Nanobody design against an archaeal riboflavin kinase

The target is riboflavin kinase from Methanobacteriaceae, or possibly one domain of it, and the binder is a nanobody (VHH). All structures and effects on binding described here are computed, and none has been tested by experiment.

Target sequence: MKFEGKVTSGLRKAGGFIQKEVYQEQYLDKLGFKPYPGTLNIKLNKGVDINIKKKYEKRLKIIEGNNELGDVYFLMASISNDKTTTNGAILFPTKTVHKFDTLEFVSEEKLRDSMKLNDDSKVVISI

Starting nanobody: EVQLVESGGGVVQPGGSLRLSCVASRITEPLGIMAWYRQTPGNQRDWLATIYSDGITSYADSVKGRFTVSRDNAKNTVYLQMNSLRPEDTALYYCRDKIYDYWGQGTLVTVSS

The target site spans helical residues K30, E57 and K58, strand residues K61, I62 and Y73, and loop residues L60, E64, N67 and D71. Numbering runs sequentially along each chain, not by an antibody scheme. Each step changes the nanobody and is compared with the parent, the best design up to that point.

Step 1. P becomes D at position 30 in CDR1, and I becomes W at position 99 in CDR3. P30 grazes target K58, while I99 lightly touches target E57, L60 and Y73. The predicted verdict is greatly reduced binding. No reliable complex emerges; the bulky indole or the new charge could be responsible.

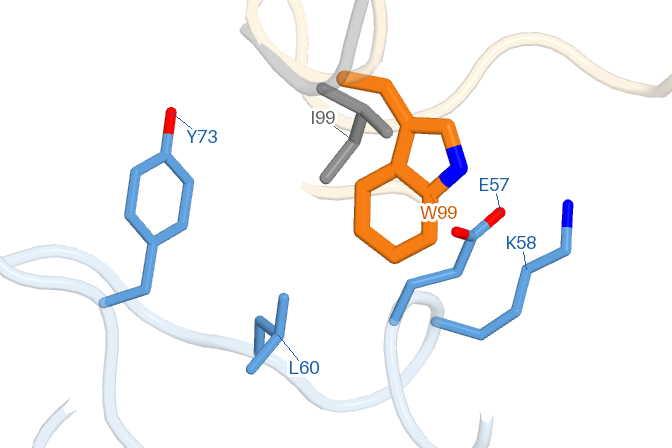
I to W at position 99, overlaid on the parent's pose near target E57, K58, L60 and Y73, with the old side chain gray, the new one orange and target residues blue. Throughout, dashed lines are the polar contacts of just the one model drawn; the description keeps to bonds found in a majority of the models.

Step 2. I becomes L at position 99, again replacing those light contacts with target E57, L60 and Y73. Judged against the parent, the modelled hold is firmer, and this variant becomes the parent. L99 packs against E57, and binder I56 settles against target K61. Moving the branch point away from the backbone probably lets a side chain of the same size fit better.

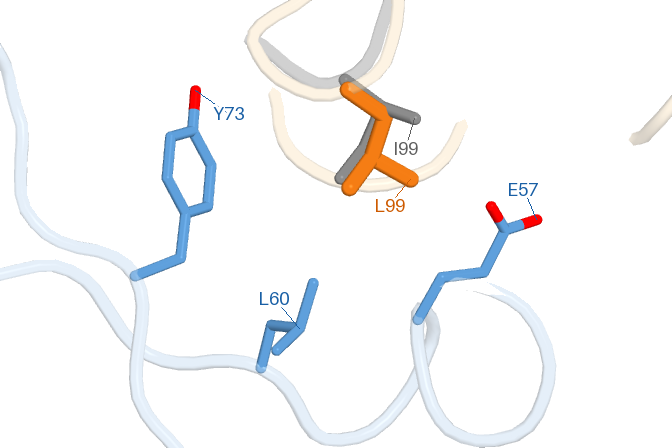
I to L at position 99, with target E57, L60 and Y73.

Step 3. In CDR2, S becomes Y at position 53 and I becomes T at position 56. The old residues rest against target K58 and K61, respectively. The pair is predicted to favor binding and is carried forward. Y53 lies against target E57 and K58 and hydrogen-bonds to E57, while T56 hydrogen-bonds to K61. Binder L99 also reaches target Y73, and Q44 gains a hydrogen bond to target N67. Both new hydroxyls suit this charged surface, but their contributions cannot be separated.

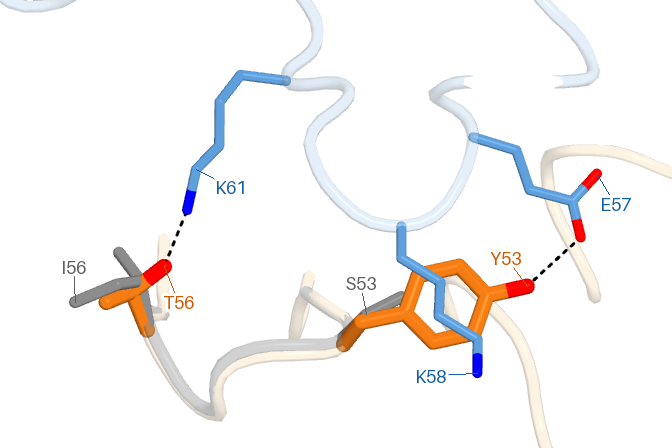
S to Y at position 53 and I to T at position 56, with target E57, K58 and K61.

Step 4. Y becomes L at position 52 in CDR2, where the tyrosine lies against target K61 and I62 and hydrogen-bonds to the I62 backbone. The prediction is probably looser binding than the parent's. L52 retains only the K61 packing. Despite added packing elsewhere, binder D54 and T56 lose their bonds to K61, and W47 loses its bond to target E64. The tyrosine appears to position its neighbors as well as making contacts itself.

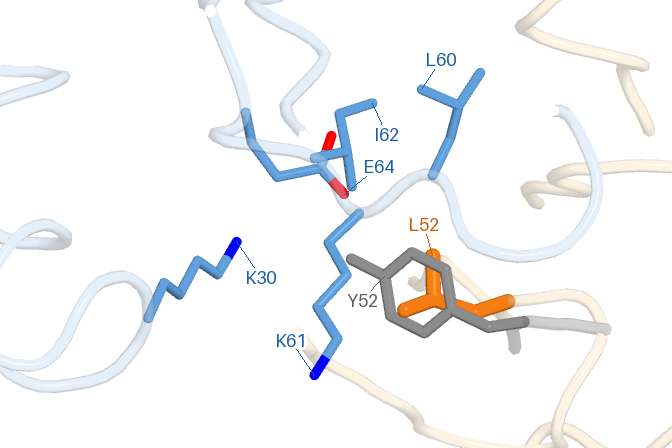
Y to L at position 52, with target K30, L60, K61, I62 and E64.

Step 5. In CDR2, D becomes E at position 54 and S becomes G at position 58. D54 forms a salt bridge with target K61, and S58 brushes target K30. The computed verdict is sharply reduced binding. E54 keeps the bridge and G58 makes no lasting contact, which hardly explains so large a loss.

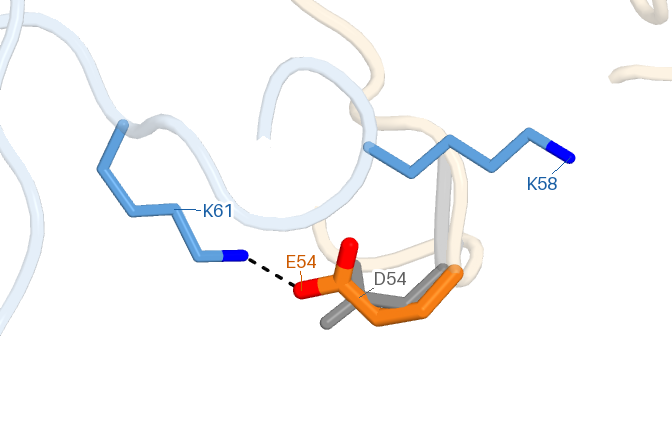
D to E at position 54, with target K58 and K61.

Step 6. In CDR1, E becomes D at position 29 and L becomes I at position 31. Neither old residue steadily touches the target in this parent. The modelled hold is neither firmer nor looser, so the parent stays. The replacements also make no lasting contact, consistent with positions outside the interface.

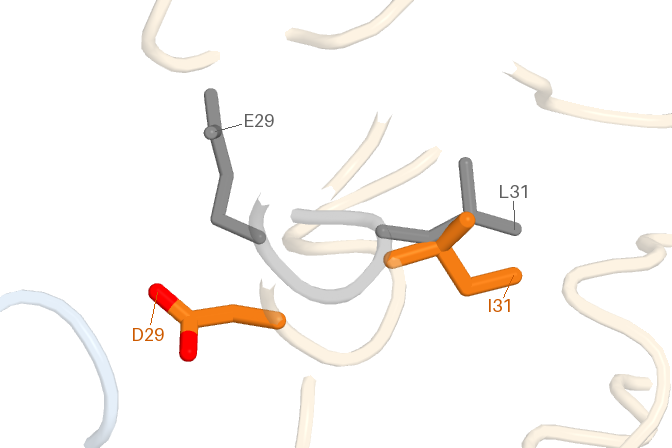
E to D at position 29 and L to I at position 31, with no target residue nearby.

Step 7. Y becomes V at position 52, D becomes E at position 54, and L becomes N at position 99. The old residues engage target K61 and I62, K61, and E57 and Y73, respectively. Together the changes are predicted to disfavor binding strongly. All the replacements merely graze the target, and binder W47 and T56 lose their hydrogen bonds. The damage probably reflects weakened contacts in both CDR2 and CDR3.

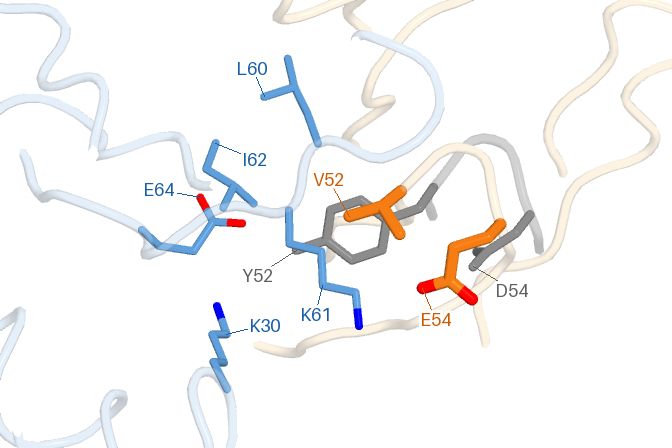
Y to V at position 52 and D to E at position 54, with target K30, L60, K61, I62 and E64.

Step 8. D becomes Y at position 54, which bridges to target K61, and S becomes G at position 58, which skims target K30. Binding is expected to be far looser. The model finds no dependable placement. Losing the charge may matter, but the glycine, shared with step 5, is also suspect.

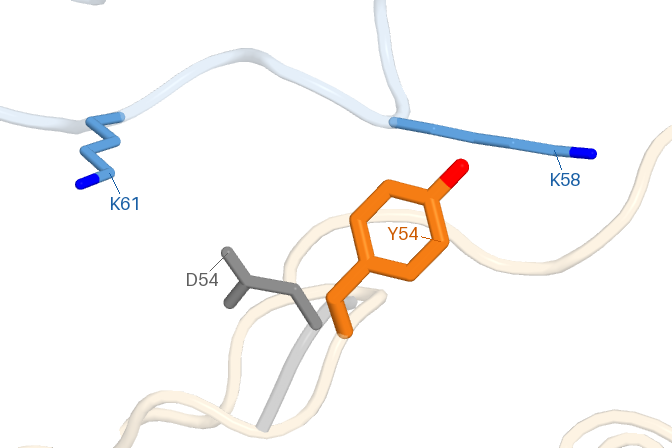
D to Y at position 54, with target K58 and K61.

Step 9. Y becomes L at position 52, Y becomes W at position 53, and L becomes D at position 99. Y52 engages target K61 and I62, Y53 engages E57 and K58, and L99 engages E57 and Y73. The predicted verdict is much weaker binding, with no credible complex. L52 is already unfavorable alone, and an acid at 99 would plausibly repel E57.

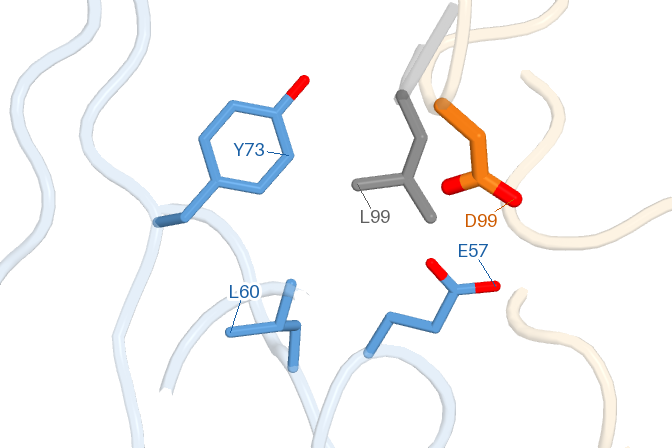
L to D at position 99, overlaid on the parent's pose near target E57, L60 and Y73.

Step 10. P becomes G at position 30, which has no steady target contact in this parent. The computed hold is about the same, and the change is not kept. G30 also stays clear of the target, so proline's rigidity seems dispensable here.

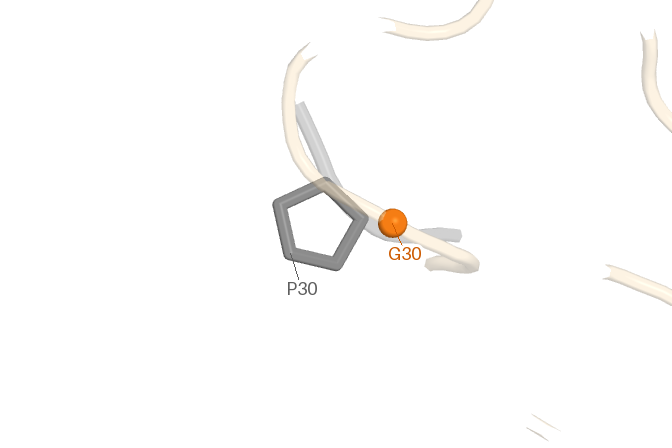
P to G at position 30, with no target residue nearby.

Step 11. E becomes D at position 29 alone, where the glutamate has no stable partner on the target. The predicted influence on binding is neutral, and the parent stands. The shorter acid keeps the charge and likewise finds no partner.

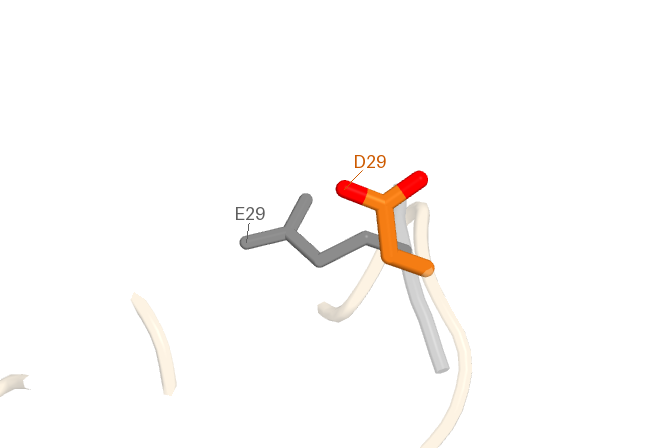
E to D at position 29, with no target residue nearby.

Step 12. E becomes D at position 29 and P becomes G at position 30, both without lasting target contact. In the prediction, the variant is probably indistinguishable from the parent, which is retained. Neither replacement engages the target, matching their separate results.

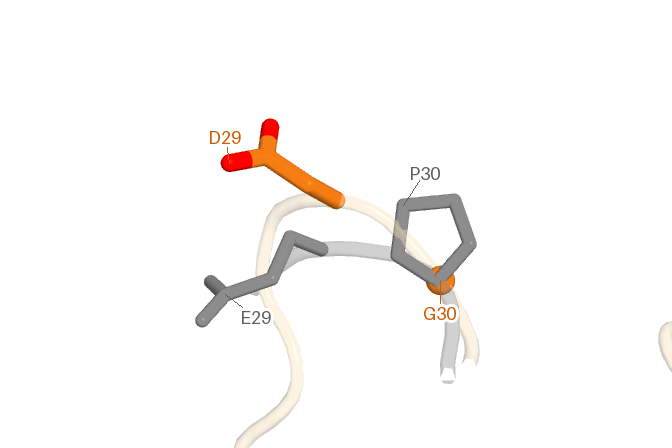
E to D at position 29 and P to G at position 30, with no target residue nearby.

Step 13. E becomes D at position 29, L becomes I at position 31, and Y becomes N at position 100 in CDR3. Only Y100 engages the target, hydrogen-bonding to K54 and E57. The computed verdict is improved binding, making this the new parent. None of the replacements makes steady contact, and binder I33 loses its packing against target L60. Because the CDR1 pair is neutral in step 6, N100 is the likely cause, although the contacts do not explain the gain.

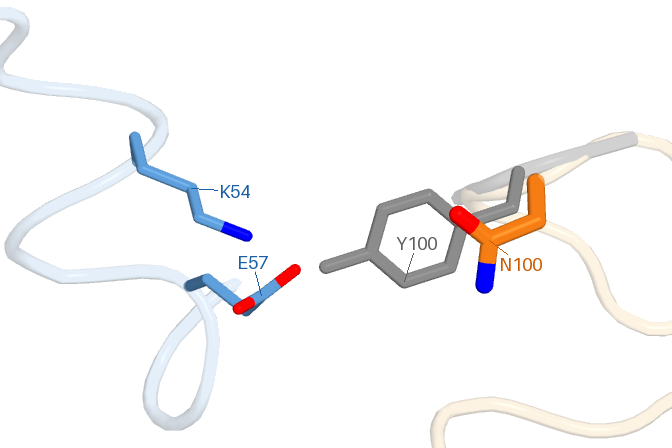
Y to N at position 100, with target K54 and E57.

Step 14. T becomes D at position 50 in CDR2, where the threonine hydrogen-bonds to target E64. Judged against the parent, the modelled hold is far looser. D50 gains a salt bridge with target K30 but sits close to E64, while binder D54 loses its bridge and Y53 its packing against target E57. Repulsion between the acids probably outweighs the new attraction.

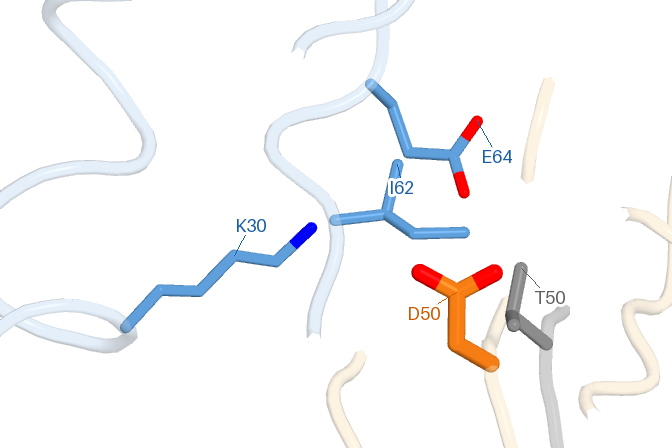
T to D at position 50, with target K30, I62 and E64.

Step 15. I becomes V at position 33 in CDR1, D becomes W at position 54, and L becomes E at position 99. I33 grazes target E57, L60, I62 and Y73, D54 pairs with K61, and L99 rests against E57 and Y73. The combination is predicted to disfavor binding heavily, and no reliable pose results. Removing the acid beside K61 and adding one beside E57 are both plausible causes.

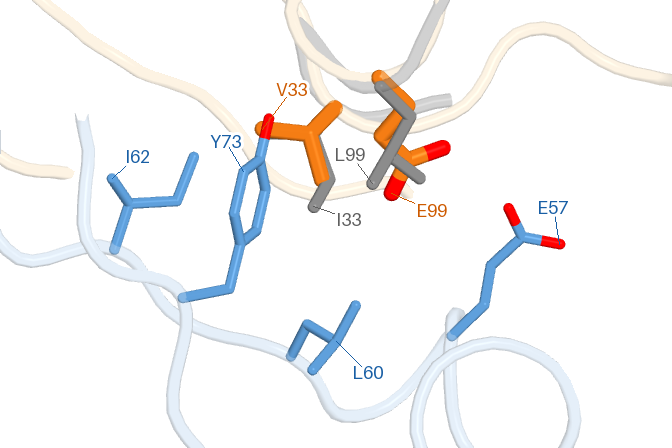
L to E at position 99 and I to V at position 33, overlaid on the parent's pose near target E57, L60, I62 and Y73.

Step 16. L becomes F at position 99, replacing the leucine packed against target E57 and Y73. The prediction is probably looser binding than the parent's. F99 keeps those partners and adds target K53 and L60, while binder Y53 hydrogen-bonds to E57. These wider contacts do not explain the loss, though the rigid ring may fit less comfortably than leucine.

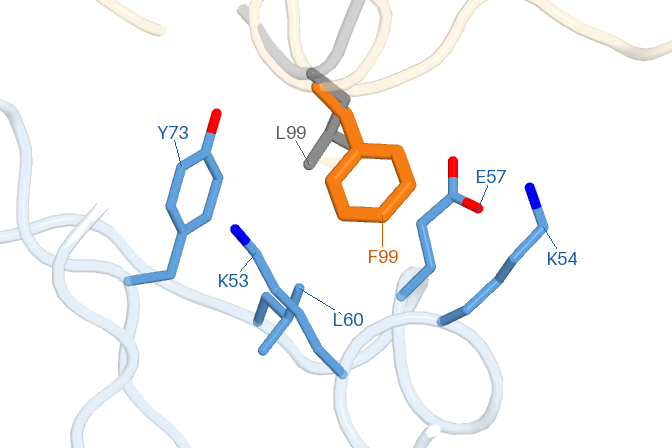
L to F at position 99, with target K53, K54, E57, L60 and Y73.

Step 17. D becomes Y at position 54, K becomes F at position 98 in CDR3, and L becomes D at position 99. D54 pairs with target K61, and L99 contacts E57 and Y73. K98 lies against target I62, bridges to E64 and D71, and hydrogen-bonds to Y73 through its own backbone. The predicted verdict is greatly reduced binding. No trustworthy complex forms, plausibly because complementary charges are removed and an acid is added near E57.

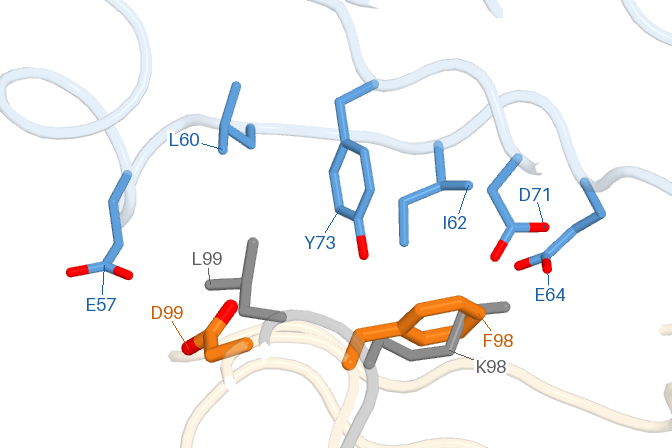
K to F at position 98 and L to D at position 99, overlaid on the parent's pose near target E57, L60, I62, E64, D71 and Y73.

Step 18. Y becomes D at position 52, which engages target K61 and I62, and L becomes Y at position 99, which engages E57 and Y73. The computed hold is much looser. D52 hardly reaches its partners, while Y99 spreads over target K53, K54, E57, L60 and Y73. Binder W47 loses its bond to target E64, and R96 its bridge to D71. Steps 4 and 16 suggest that both changes could contribute.

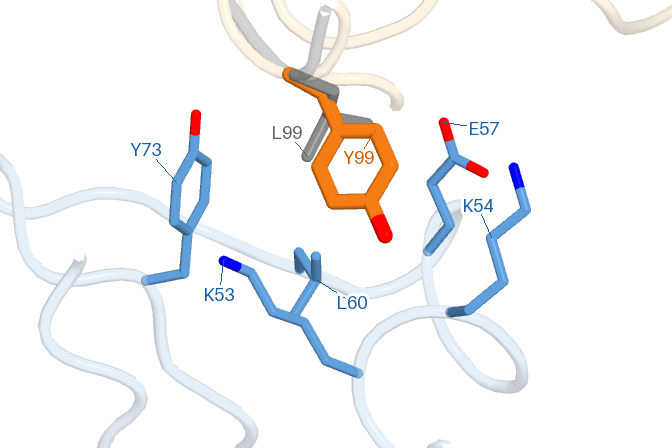
L to Y at position 99, with target K53, K54, E57, L60 and Y73.

Step 19. Y becomes L at position 52, Y becomes G at position 53, and K becomes G at position 98. The tyrosines cover target E57, K58, K61 and I62, and K98 engages I62, E64, D71 and Y73. The changes are predicted to disfavor binding strongly. No convincing pose remains, presumably because so much packing and charge pairing disappears at once.

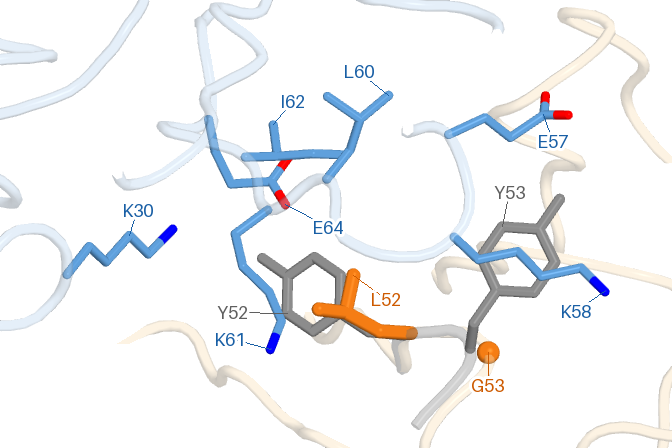
Y to L at position 52 and Y to G at position 53, overlaid on the parent's pose near target K30, E57, K58, L60, K61, I62 and E64.

The best design is that of step 13, carrying D29, I31, Y53, T56, L99 and N100. Its interface is modelled with confidence, and it is predicted to bind far better than the start.

Final nanobody: EVQLVESGGGVVQPGGSLRLSCVASRITDPIGIMAWYRQTPGNQRDWLATIYYDGTTSYADSVKGRFTVSRDNAKNTVYLQMNSLRPEDTALYYCRDKLNDYWGQGTLVTVSS

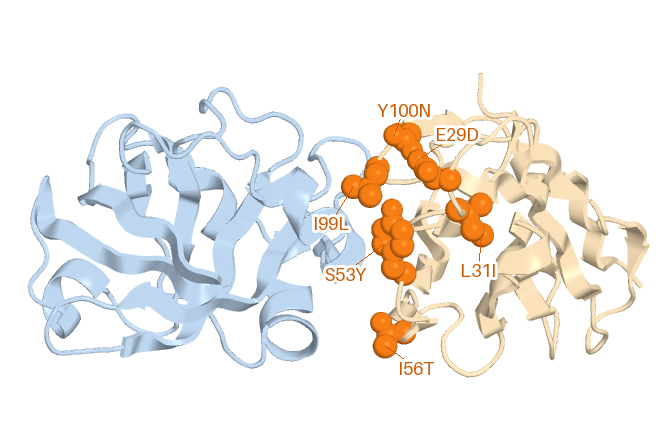
The final complex, with the target pale blue, the binder pale orange and side chains that differ from the start as orange spheres.

The predictions favor a binder that matches this site's charges and packs closely between them. In CDR2, Y52 covers target K61 and I62 and bonds to the I62 backbone, Y53 lies against E57 and K58, and acidic D54 and polar T56 meet K61. Neutral donors at binder T50 and framework W47 serve target E64, while framework Q44 meets N67. In CDR3, basic R96 pairs with target D71, basic K98 pairs with E64 and D71, and a medium aliphatic side chain, leucine, suits position 99. Asparagine is preferred to tyrosine at 100, and positions 29 to 31 tolerate the modest changes tried.

The predictions argue against losing the tyrosine at 52, placing an acid at 50, or enlarging 99 to an aromatic ring. Acids at 99 and replacements at 54, 58 or 98 also look risky, although these appear only alongside other changes.